# Mutants of a minibinder against a filament induced by cAMP protein

The target was the filament induced by cAMP protein from Candidatus Uhrbacteria.

Target sequence: MEKFRGFETQNQEATENRERRAEVLLRFLNTAKNIEPFHGEKFEAIFSNEEHKRDFIENLSVEEFSQLLNGLNGVLRDKKKENWKMDGETVALESMFMGTGYVPPRQEDKPDLLAEVLETAKTMSQEGKNMEDIAMLVSSSLNAIHPYLDANGRTSRMIYLLLRSCVKQELID

Starting binder sequence: MFEGLSKRDREIAKFLIYLAKKYGVDAEEVIEDFFDNYDESLPIADNIQKVISKFSGKKPSRAEILANWYLWWLEQD

Co-folded model of the target and the binder:
Amino acid sequence: MEKFRGFETQNQEATENRERRAEVLLRFLNTAKNIEPFHGEKFEAIFSNEEHKRDFIENLSVEEFSQLLNGLNGVLRDKKKENWKMDGETVALESMFMGTGYVPPRQEDKPDLLAEVLETAKTMSQEGKNMEDIAMLVSSSLNAIHPYLDANGRTSRMIYLLLRSCVKQELID
Amino acid sequence: MFEGLSKRDREIAKFLIYLAKKYGVDAEEVIEDFFDNYDESLPIADNIQKVISKFSGKKPSRAEILANWYLWWLEQD
């Protein structure tokens, strides 16, 4: 029951999680410098201020979004780059949710749902919604979709940080 | 409103109450319509989108529905 309770992380874990998130984010940024759309200075500039992040989101393709998520998940799981992929399984997810009221999406529906997450985020950005609301929408829906075999919570938290925060500010401050 | 529903369907009904309140629509009508007109060929999020759209006149995305469901579920301790 409590495997999906990211909010069960306590204040102690919140502090430890912040330190781990910063470390993983730095590791992802250093690794991602060599993949599109995340090359080096372009990638860091995108997350340096809110206007650049909105431009990034509003012009991000579904393929690029998938690559971003798969890369975050892959780095978090210490996977080699060729294994960065959506590898969740419907059967395992269904057993975790049995009797809870939540009905997870089928594996075959997940790509279309991820595309709809991106479309929703673009619409929110175009409507001037703040980045915290956009980040929460993306993170929470990604958790619900559960595209990966493992680290869905950690992946969702990392994309939340990328969207919500100016990376240099969060990592320096 | 929960008499005769399975445990799973009771939890779905509780979430529909939450959504109906959020969208300012009648919960009993939403719940009745959802179960009466459930389309087994569509995922549950699509069915929820359909009923909320019908009564509210708004069009939440499936991403919004799934995000709300996940967050609501986490609060249900």

All structures were computed rather than measured, and each mutation's effect was judged from how a structure prediction rated the interface.

## 1. Arg62→His

With Arg62→His, the modelled interface deteriorated sharply, and the starting design remained the current lead. Arg62, in the binder's fourth helix, had packed against target Leu113 and Glu116, holding the latter through a salt bridge and a hydrogen bond from its own backbone. Histidine is shorter and usually uncharged, so it was probably a poor partner for the glutamate. The mutant could not be placed reliably on the target.

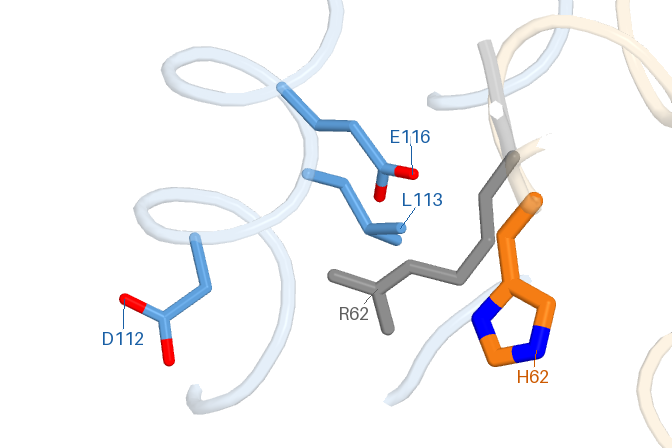
Arg62→His near target Asp112, Leu113 and Glu116, with the old side chain in gray, the new one in orange and target residues in blue. The close-ups each come from a single predicted structure, whose polar contacts are dashed; a bond that most other predictions lack is treated as absent in the text.

## 2. Tyr70→Met

Tyr70→Met caused a large deterioration in the modelled interface and was discarded. The tyrosine, further along the fourth helix, had rested against target Ser140, Asn143 and Ala144. No dependable binding position emerged for the mutant. A flexible methionine may have been unable to replace a broad, rigid ring on this partly polar surface.

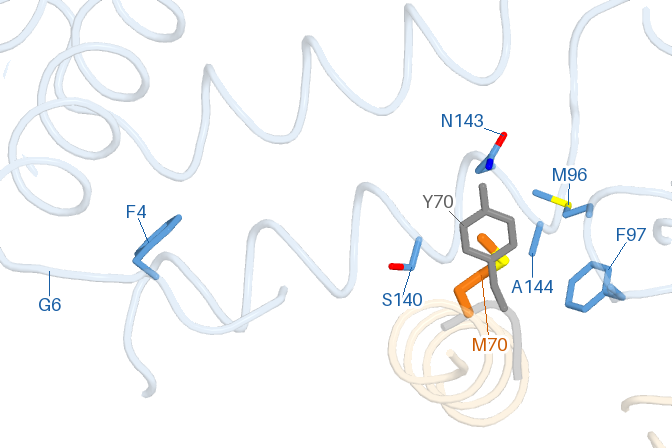
Tyr70→Met among target residues including Phe97, Ser140, Asn143 and Ala144.

## 3. Ala63→Leu

The modelled interface deteriorated severely after Ala63→Leu, which was not kept. The alanine's methyl group, on the fourth helix, had sat against target Val117, whereas the mutant's placement was too uncertain to interpret. Leucine would suit a valine chemically, so the likelier problem was a lack of room between the binder and target helices.

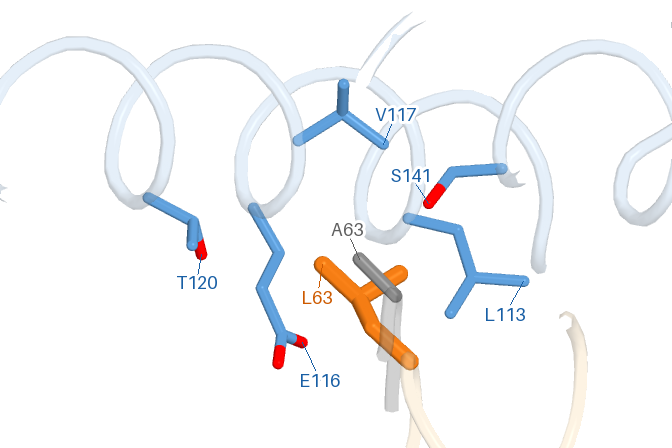
Ala63→Leu beside target Leu113, Glu116, Val117, Thr120 and Ser141.

## 4. Ala45→Val

Ala45→Val improved the modelled interface, and this mutant became the current lead. Ala45, in the binder's third helix, had made no consistent contact with the target. Valine just grazed target Leu113, and binder Trp72 gained packing against target Gly101. The slightly larger nonpolar side chain may have extended the hydrophobic patch around Leu113, although so light a contact was only a partial explanation.

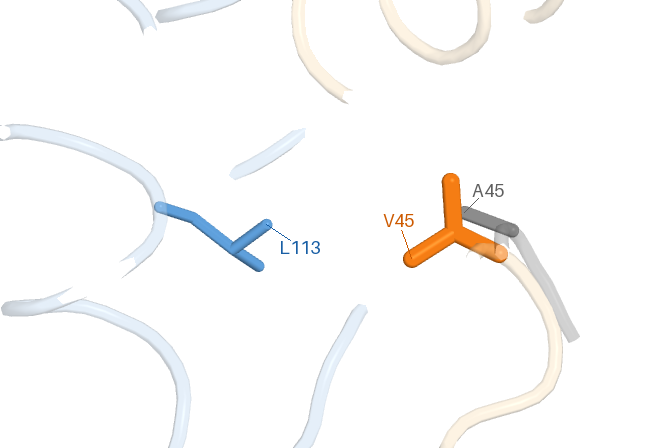
Ala45→Val near target Leu113.

## 5. Arg62→Met

Arg62→Met was rejected after the modelled interface deteriorated steeply. The arginine's packing on target Leu113 and its polar links to Glu116 gave way to a complex with no trustworthy arrangement. Methionine offers a long side chain but no charge, which suggested that length alone was insufficient beside the acidic Glu116.

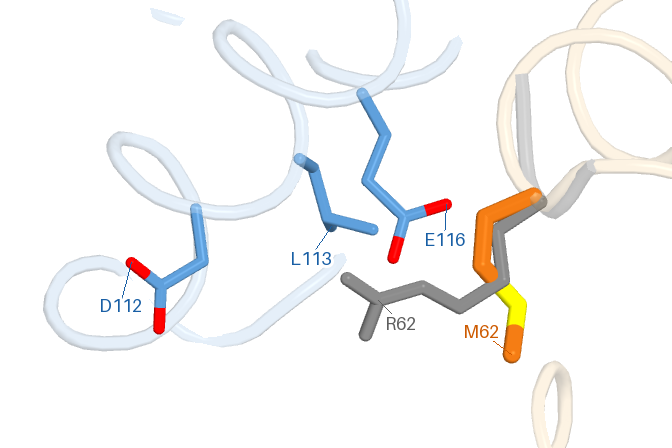
Arg62→Met beside target Asp112, Leu113 and Glu116.

## 6. Pro43→Asn

A large deterioration of the modelled interface followed Pro43→Asn, and the current lead stood. The proline, in the loop before the binder's third helix, had only brushed target Arg106 and Asp109. Asparagine formed a hydrogen bond to Asp109, and binder Leu66 reached target Ser141. However, binder Glu64 lost its packing on target Thr120, and binder Trp69 left target Gly101. Proline's rigidity may have been worth more than the added bond.

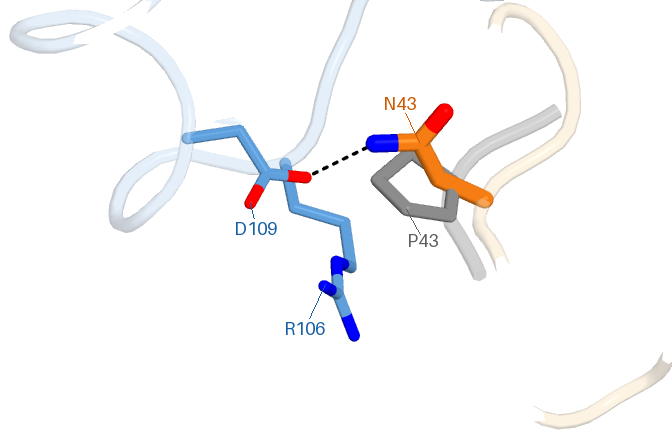
Pro43→Asn near target Arg106 and Asp109.

## 7. Ser61→Gln

Under Ser61→Gln, the modelled interface deteriorated greatly, so serine was retained. Just before the binder's fourth helix, it had packed on target Glu116 and hydrogen-bonded to Thr120. Glutamine merely lay against Thr120, its polar tip presumably too far out to make that bond. Binder Trp73 gained contact with target Gly101, but binder Trp69 and Glu11 lost theirs with target Gly101 and Thr100, respectively.

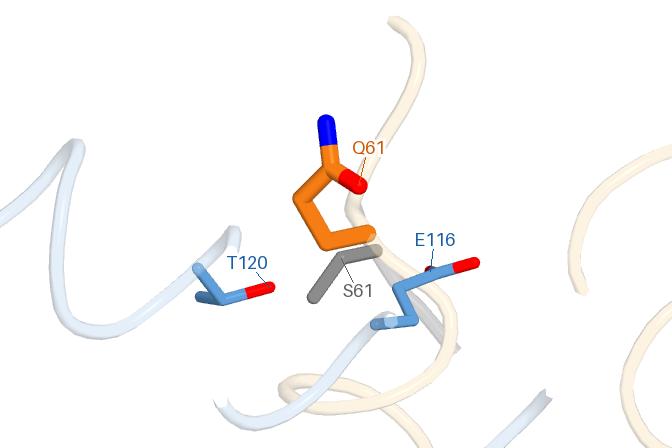
Ser61→Gln beside target Glu116 and Thr120.

## 8. Asp77→Gln

The modelled interface improved with Asp77→Gln, which joined Val45 in the current lead. Neither side chain at this position, the binder's C-terminus, touched the target consistently. The mutation removed a negative charge, but the contacts did not explain the gain.

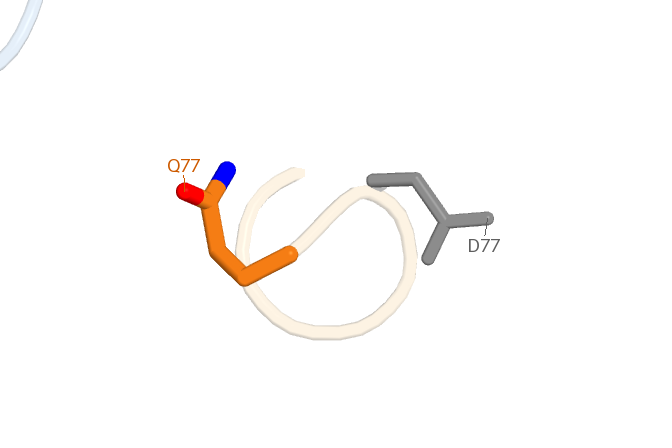
Asp77→Gln, with the old binder laid onto the new pose and no target residue close enough to be drawn.

## 9. Leu66→Gln

Leu66→Gln made the modelled interface deteriorate markedly and was dropped. In the current lead, this fourth-helix leucine packed against target Leu113, Ala144 and Ile145. Glutamine exchanged those partners for a target loop, hydrogen-bonding to Tyr102 and the Val103 backbone and touching Pro105. Among other shifts, binder Trp73 bonded to the target's Thr100 backbone, while binder Trp72 left target Gly101. The new polar bonds apparently could not compensate for the lost hydrophobic packing.

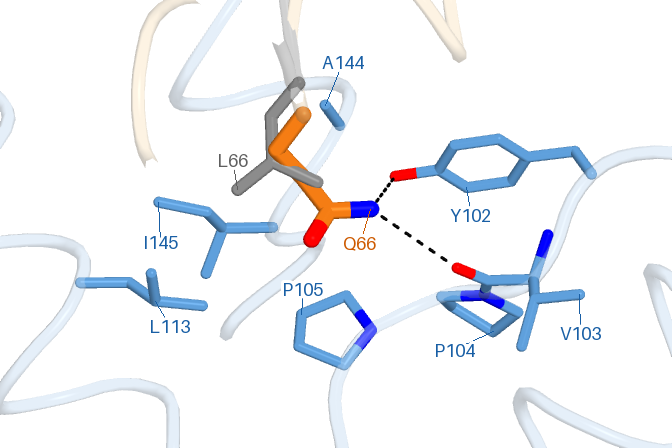
Leu66→Gln among target residues including Tyr102, Val103, Pro105, Leu113, Ala144 and Ile145.

## 10. Arg62→Leu

With Arg62→Leu, the modelled interface deteriorated, and arginine stayed. Leucine preserved the packing on target Leu113 and Glu116, but both the salt bridge and the backbone hydrogen bond disappeared. Neighboring binder Ser61 also lost touch with Glu116. The decline was milder than those seen with histidine or methionine in earlier leads, perhaps because leucine still served the nonpolar part of this site.

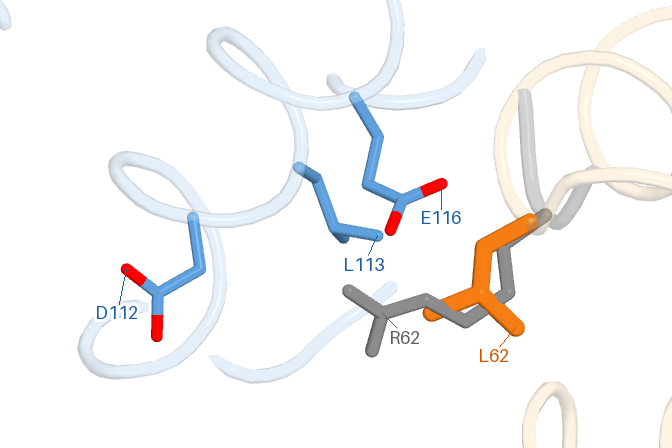
Arg62→Leu beside target Asp112, Leu113 and Glu116.

## 11. Leu66→Tyr

Leu66→Tyr brought an improvement in the modelled interface and was carried forward with Val45 and Gln77. Tyrosine kept leucine's contacts with target Leu113, Ala144 and Ile145 while also packing against Tyr102 and Pro105. Unlike glutamine, it reached the loop without abandoning the hydrophobic patch. That wider coverage probably outweighed the packing lost by binder Glu11 on target Gly101 and by binder Ser61 on target Glu116 and Thr120.

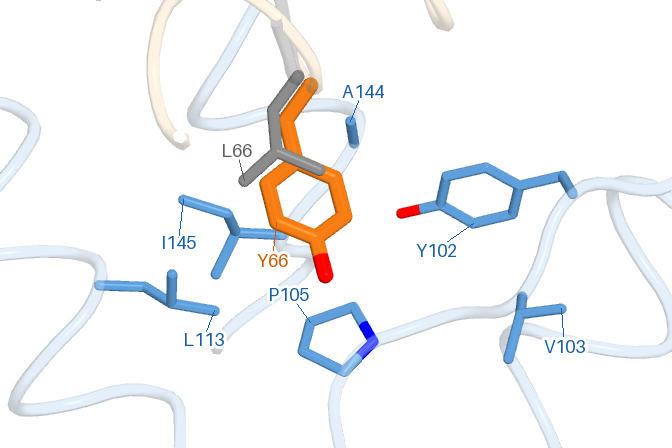
Leu66→Tyr among target Tyr102, Val103, Pro105, Leu113, Ala144 and Ile145.

## 12. Glu75→Ala

The modelled interface was essentially unchanged by Glu75→Ala, which was not adopted. Near the end of the binder's fourth helix, neither residue had a persistent target contact, though binder Trp73 gained packing on target Thr100. Removing an acidic side chain near the C-terminus was therefore not always helpful.

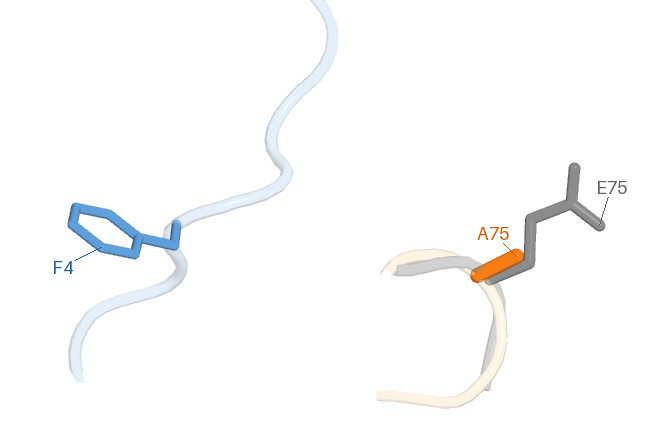
Glu75→Ala with target Phe4 nearby.

## 13. Ala63→His

Ala63→His led to a severe deterioration of the modelled interface and was set aside. Where alanine had touched only target Val117, histidine also packed on Glu116 and Thr120 and hydrogen-bonded to both, using its backbone for Glu116. The binder shifted, however, and although it gained contacts with the target loop, its Ser61 and Glu64 lost their hold on target Thr120. As with leucine here, the extra bulk probably prevented the helix from seating as before.

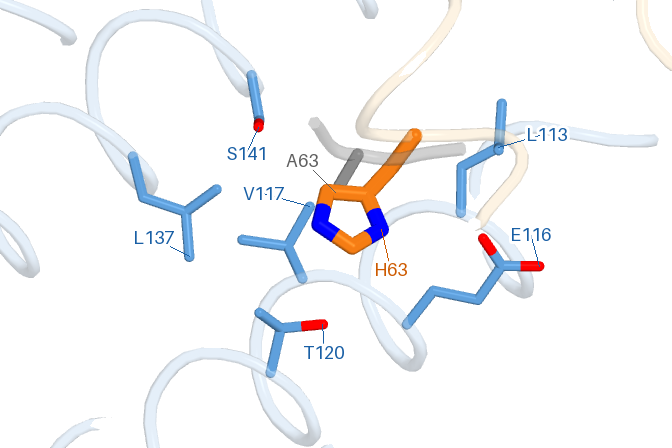
Ala63→His among target Leu113, Glu116, Val117, Thr120, Leu137 and Ser141.

## 14. Ser61→Glu

After Ser61→Glu, the modelled interface deteriorated heavily, leaving the current lead in place. The serine's hydrogen bond to target Thr120 was lost, and the new negative charge lay close to target Glu116. Binder Trp69 and Trp73 gained packing on target Gly101 and Thr100, respectively. Repulsion probably contributed, but neutral glutamine had also fared badly, pointing to the lost bond or the longer side chain as a shared cause.

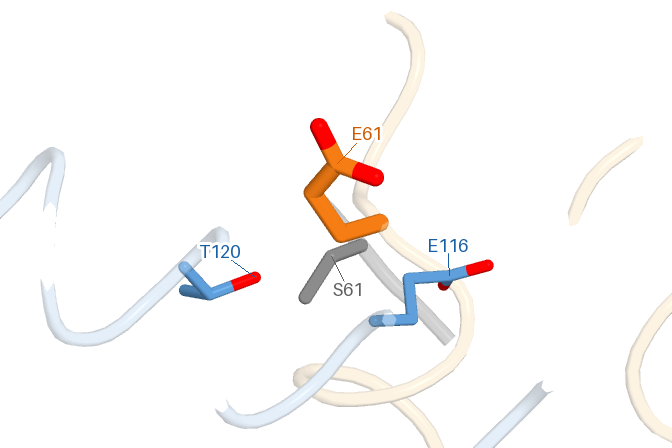
Ser61→Glu beside target Glu116 and Thr120.

## 15. Trp69→Phe

Trp69→Phe left the modelled interface about level, and tryptophan was kept. Phenylalanine maintained this fourth-helix position's packing on target Tyr102 and added Phe97. Binder Tyr66 gained contact with target Ser141, while binder Ile44 lost target Val103. In this lead, either ring appeared adequate against the target's aromatic loop residues.

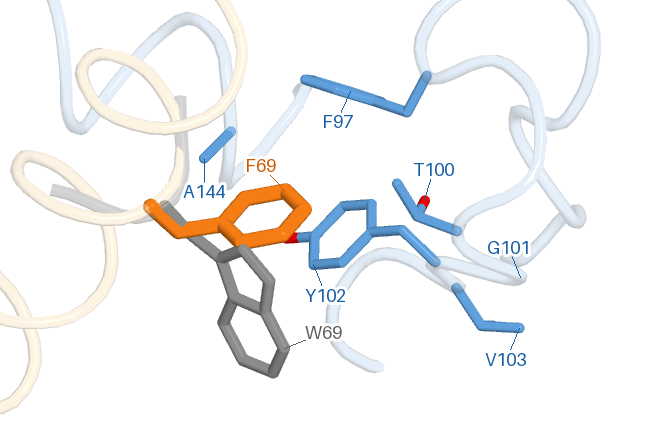
Trp69→Phe near target residues including Phe97, Thr100, Gly101, Tyr102 and Val103.

## 16. Glu11→Asp

With Glu11→Asp, the modelled interface improved, and the mutation entered the current lead. Glutamate, in the binder's first helix, had packed on target Thr100, whereas aspartate touched both Gly99 and Thr100. Binder Trp69 also gained packing on target Thr100 and Gly101 and a hydrogen bond to the Thr100 backbone. Because the charge was the same, the shorter side chain may have let this glycine-rich loop settle more snugly against the binder.

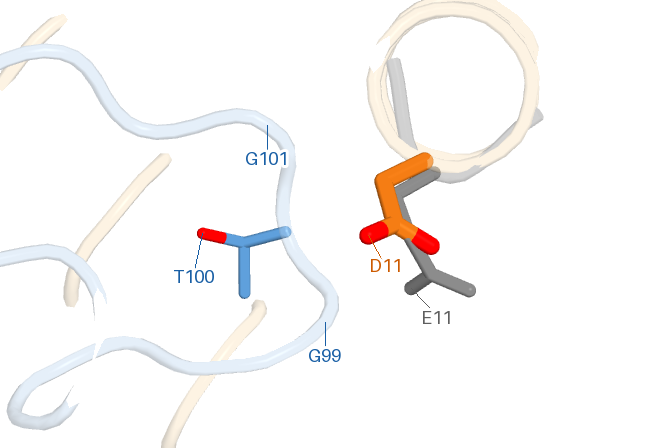
Glu11→Asp beside target Gly99, Thr100 and Gly101.

## 17. Arg62→Lys

Arg62→Lys made no appreciable difference to the modelled interface and was not taken up. Lysine retained the packing on target Leu113 and Glu116 and the backbone hydrogen bond to Glu116, though not the salt bridge. Set against histidine, methionine and leucine, this suggested that a long, positively charged side chain mattered more than that particular bridge.

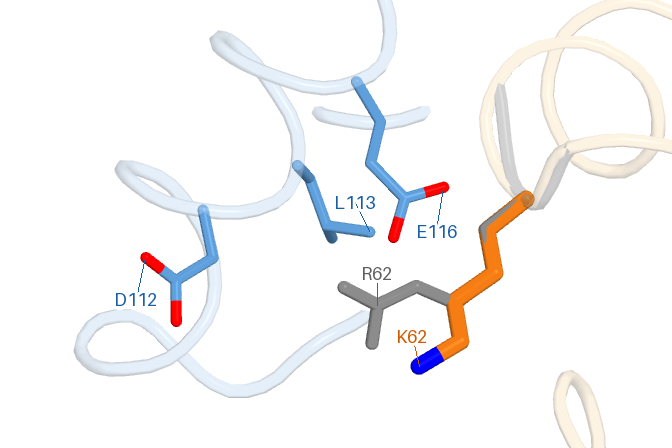
Arg62→Lys beside target Asp112, Leu113 and Glu116.

## 18. Tyr70→Leu

The modelled interface deteriorated sharply with Tyr70→Leu, so tyrosine remained. Leucine touched the same target residues, Phe97, Ser140 and Asn143, and binder Glu64 gained packing on target Leu137. Yet binder Asp11 lost target Gly99, and binder Trp69 lost its packing and hydrogen bond at target Thr100. Together with the methionine result, this suggested that the tyrosine ring helped support the interface with the neighboring loop.

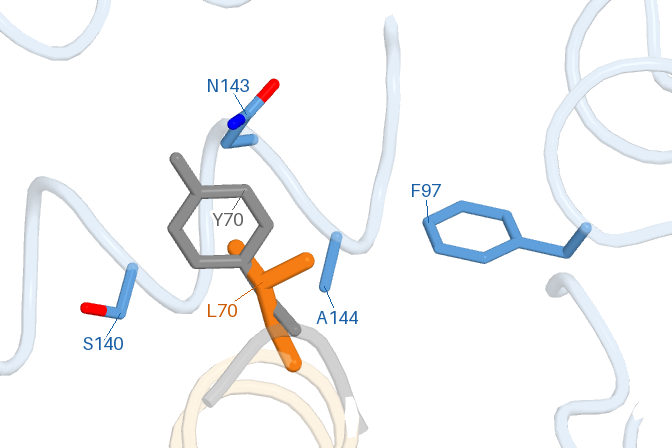
Tyr70→Leu among target Phe97, Ser140, Asn143 and Ala144.

## Final design

The best design combined Glu11→Asp + Ala45→Val + Leu66→Tyr + Asp77→Gln. Its modelled interface was predicted with confidence and was greatly improved over that of the starting design.

Final binder sequence: MFEGLSKRDRDIAKFLIYLAKKYGVDAEEVIEDFFDNYDESLPIVDNIQKVISKFSGKKPSRAEIYANWYLWWLEQQ

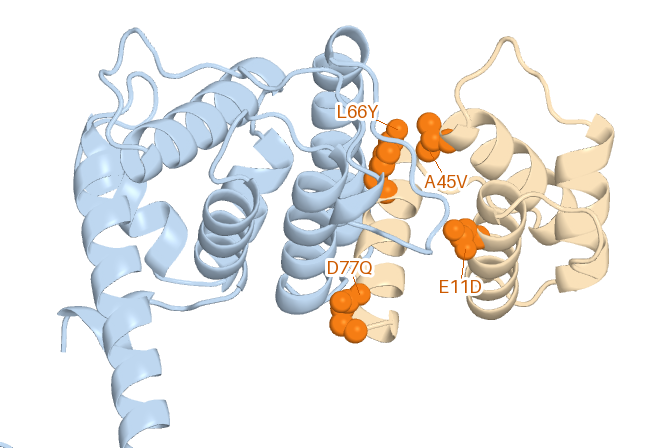
The whole final complex, with the target in pale blue, the binder in pale orange and the side chains that differ from the start as orange spheres.

## What the predictions favored

The predictions favored a binder whose fourth helix lay along the target's helices and met the loop from Phe97 to Pro105. At the start of that helix, they preferred a small hydrogen-bonding serine at binder position 61 for target Thr120, arginine or lysine at 62 for target Leu113 and Glu116, and a compact alanine at 63 against target Val117.

Further along, aromatic side chains were favored. Binder Tyr66 joined the target's Leu113, Ala144 and Ile145 patch to Tyr102 and Pro105, and binder Tyr70 covered target Phe97, Ser140 and Asn143. Binder position 69 accepted tryptophan or phenylalanine against target Tyr102, although phenylalanine was tried only before the tryptophan gained its bond to target Thr100. Around this core, the predictions preferred a short aspartate at binder position 11, proline at 43, valine at 45 and, for unclear reasons, glutamine at 77.

The changes to avoid, by these predictions, were longer side chains at binder position 61, loss of the positive charge at 62, bulk at 63, a polar amide at 66 and aliphatic replacements at 70. New hydrogen bonds at positions 43, 63 and 66 all accompanied a poorer modelled interface when established contacts were lost along the way.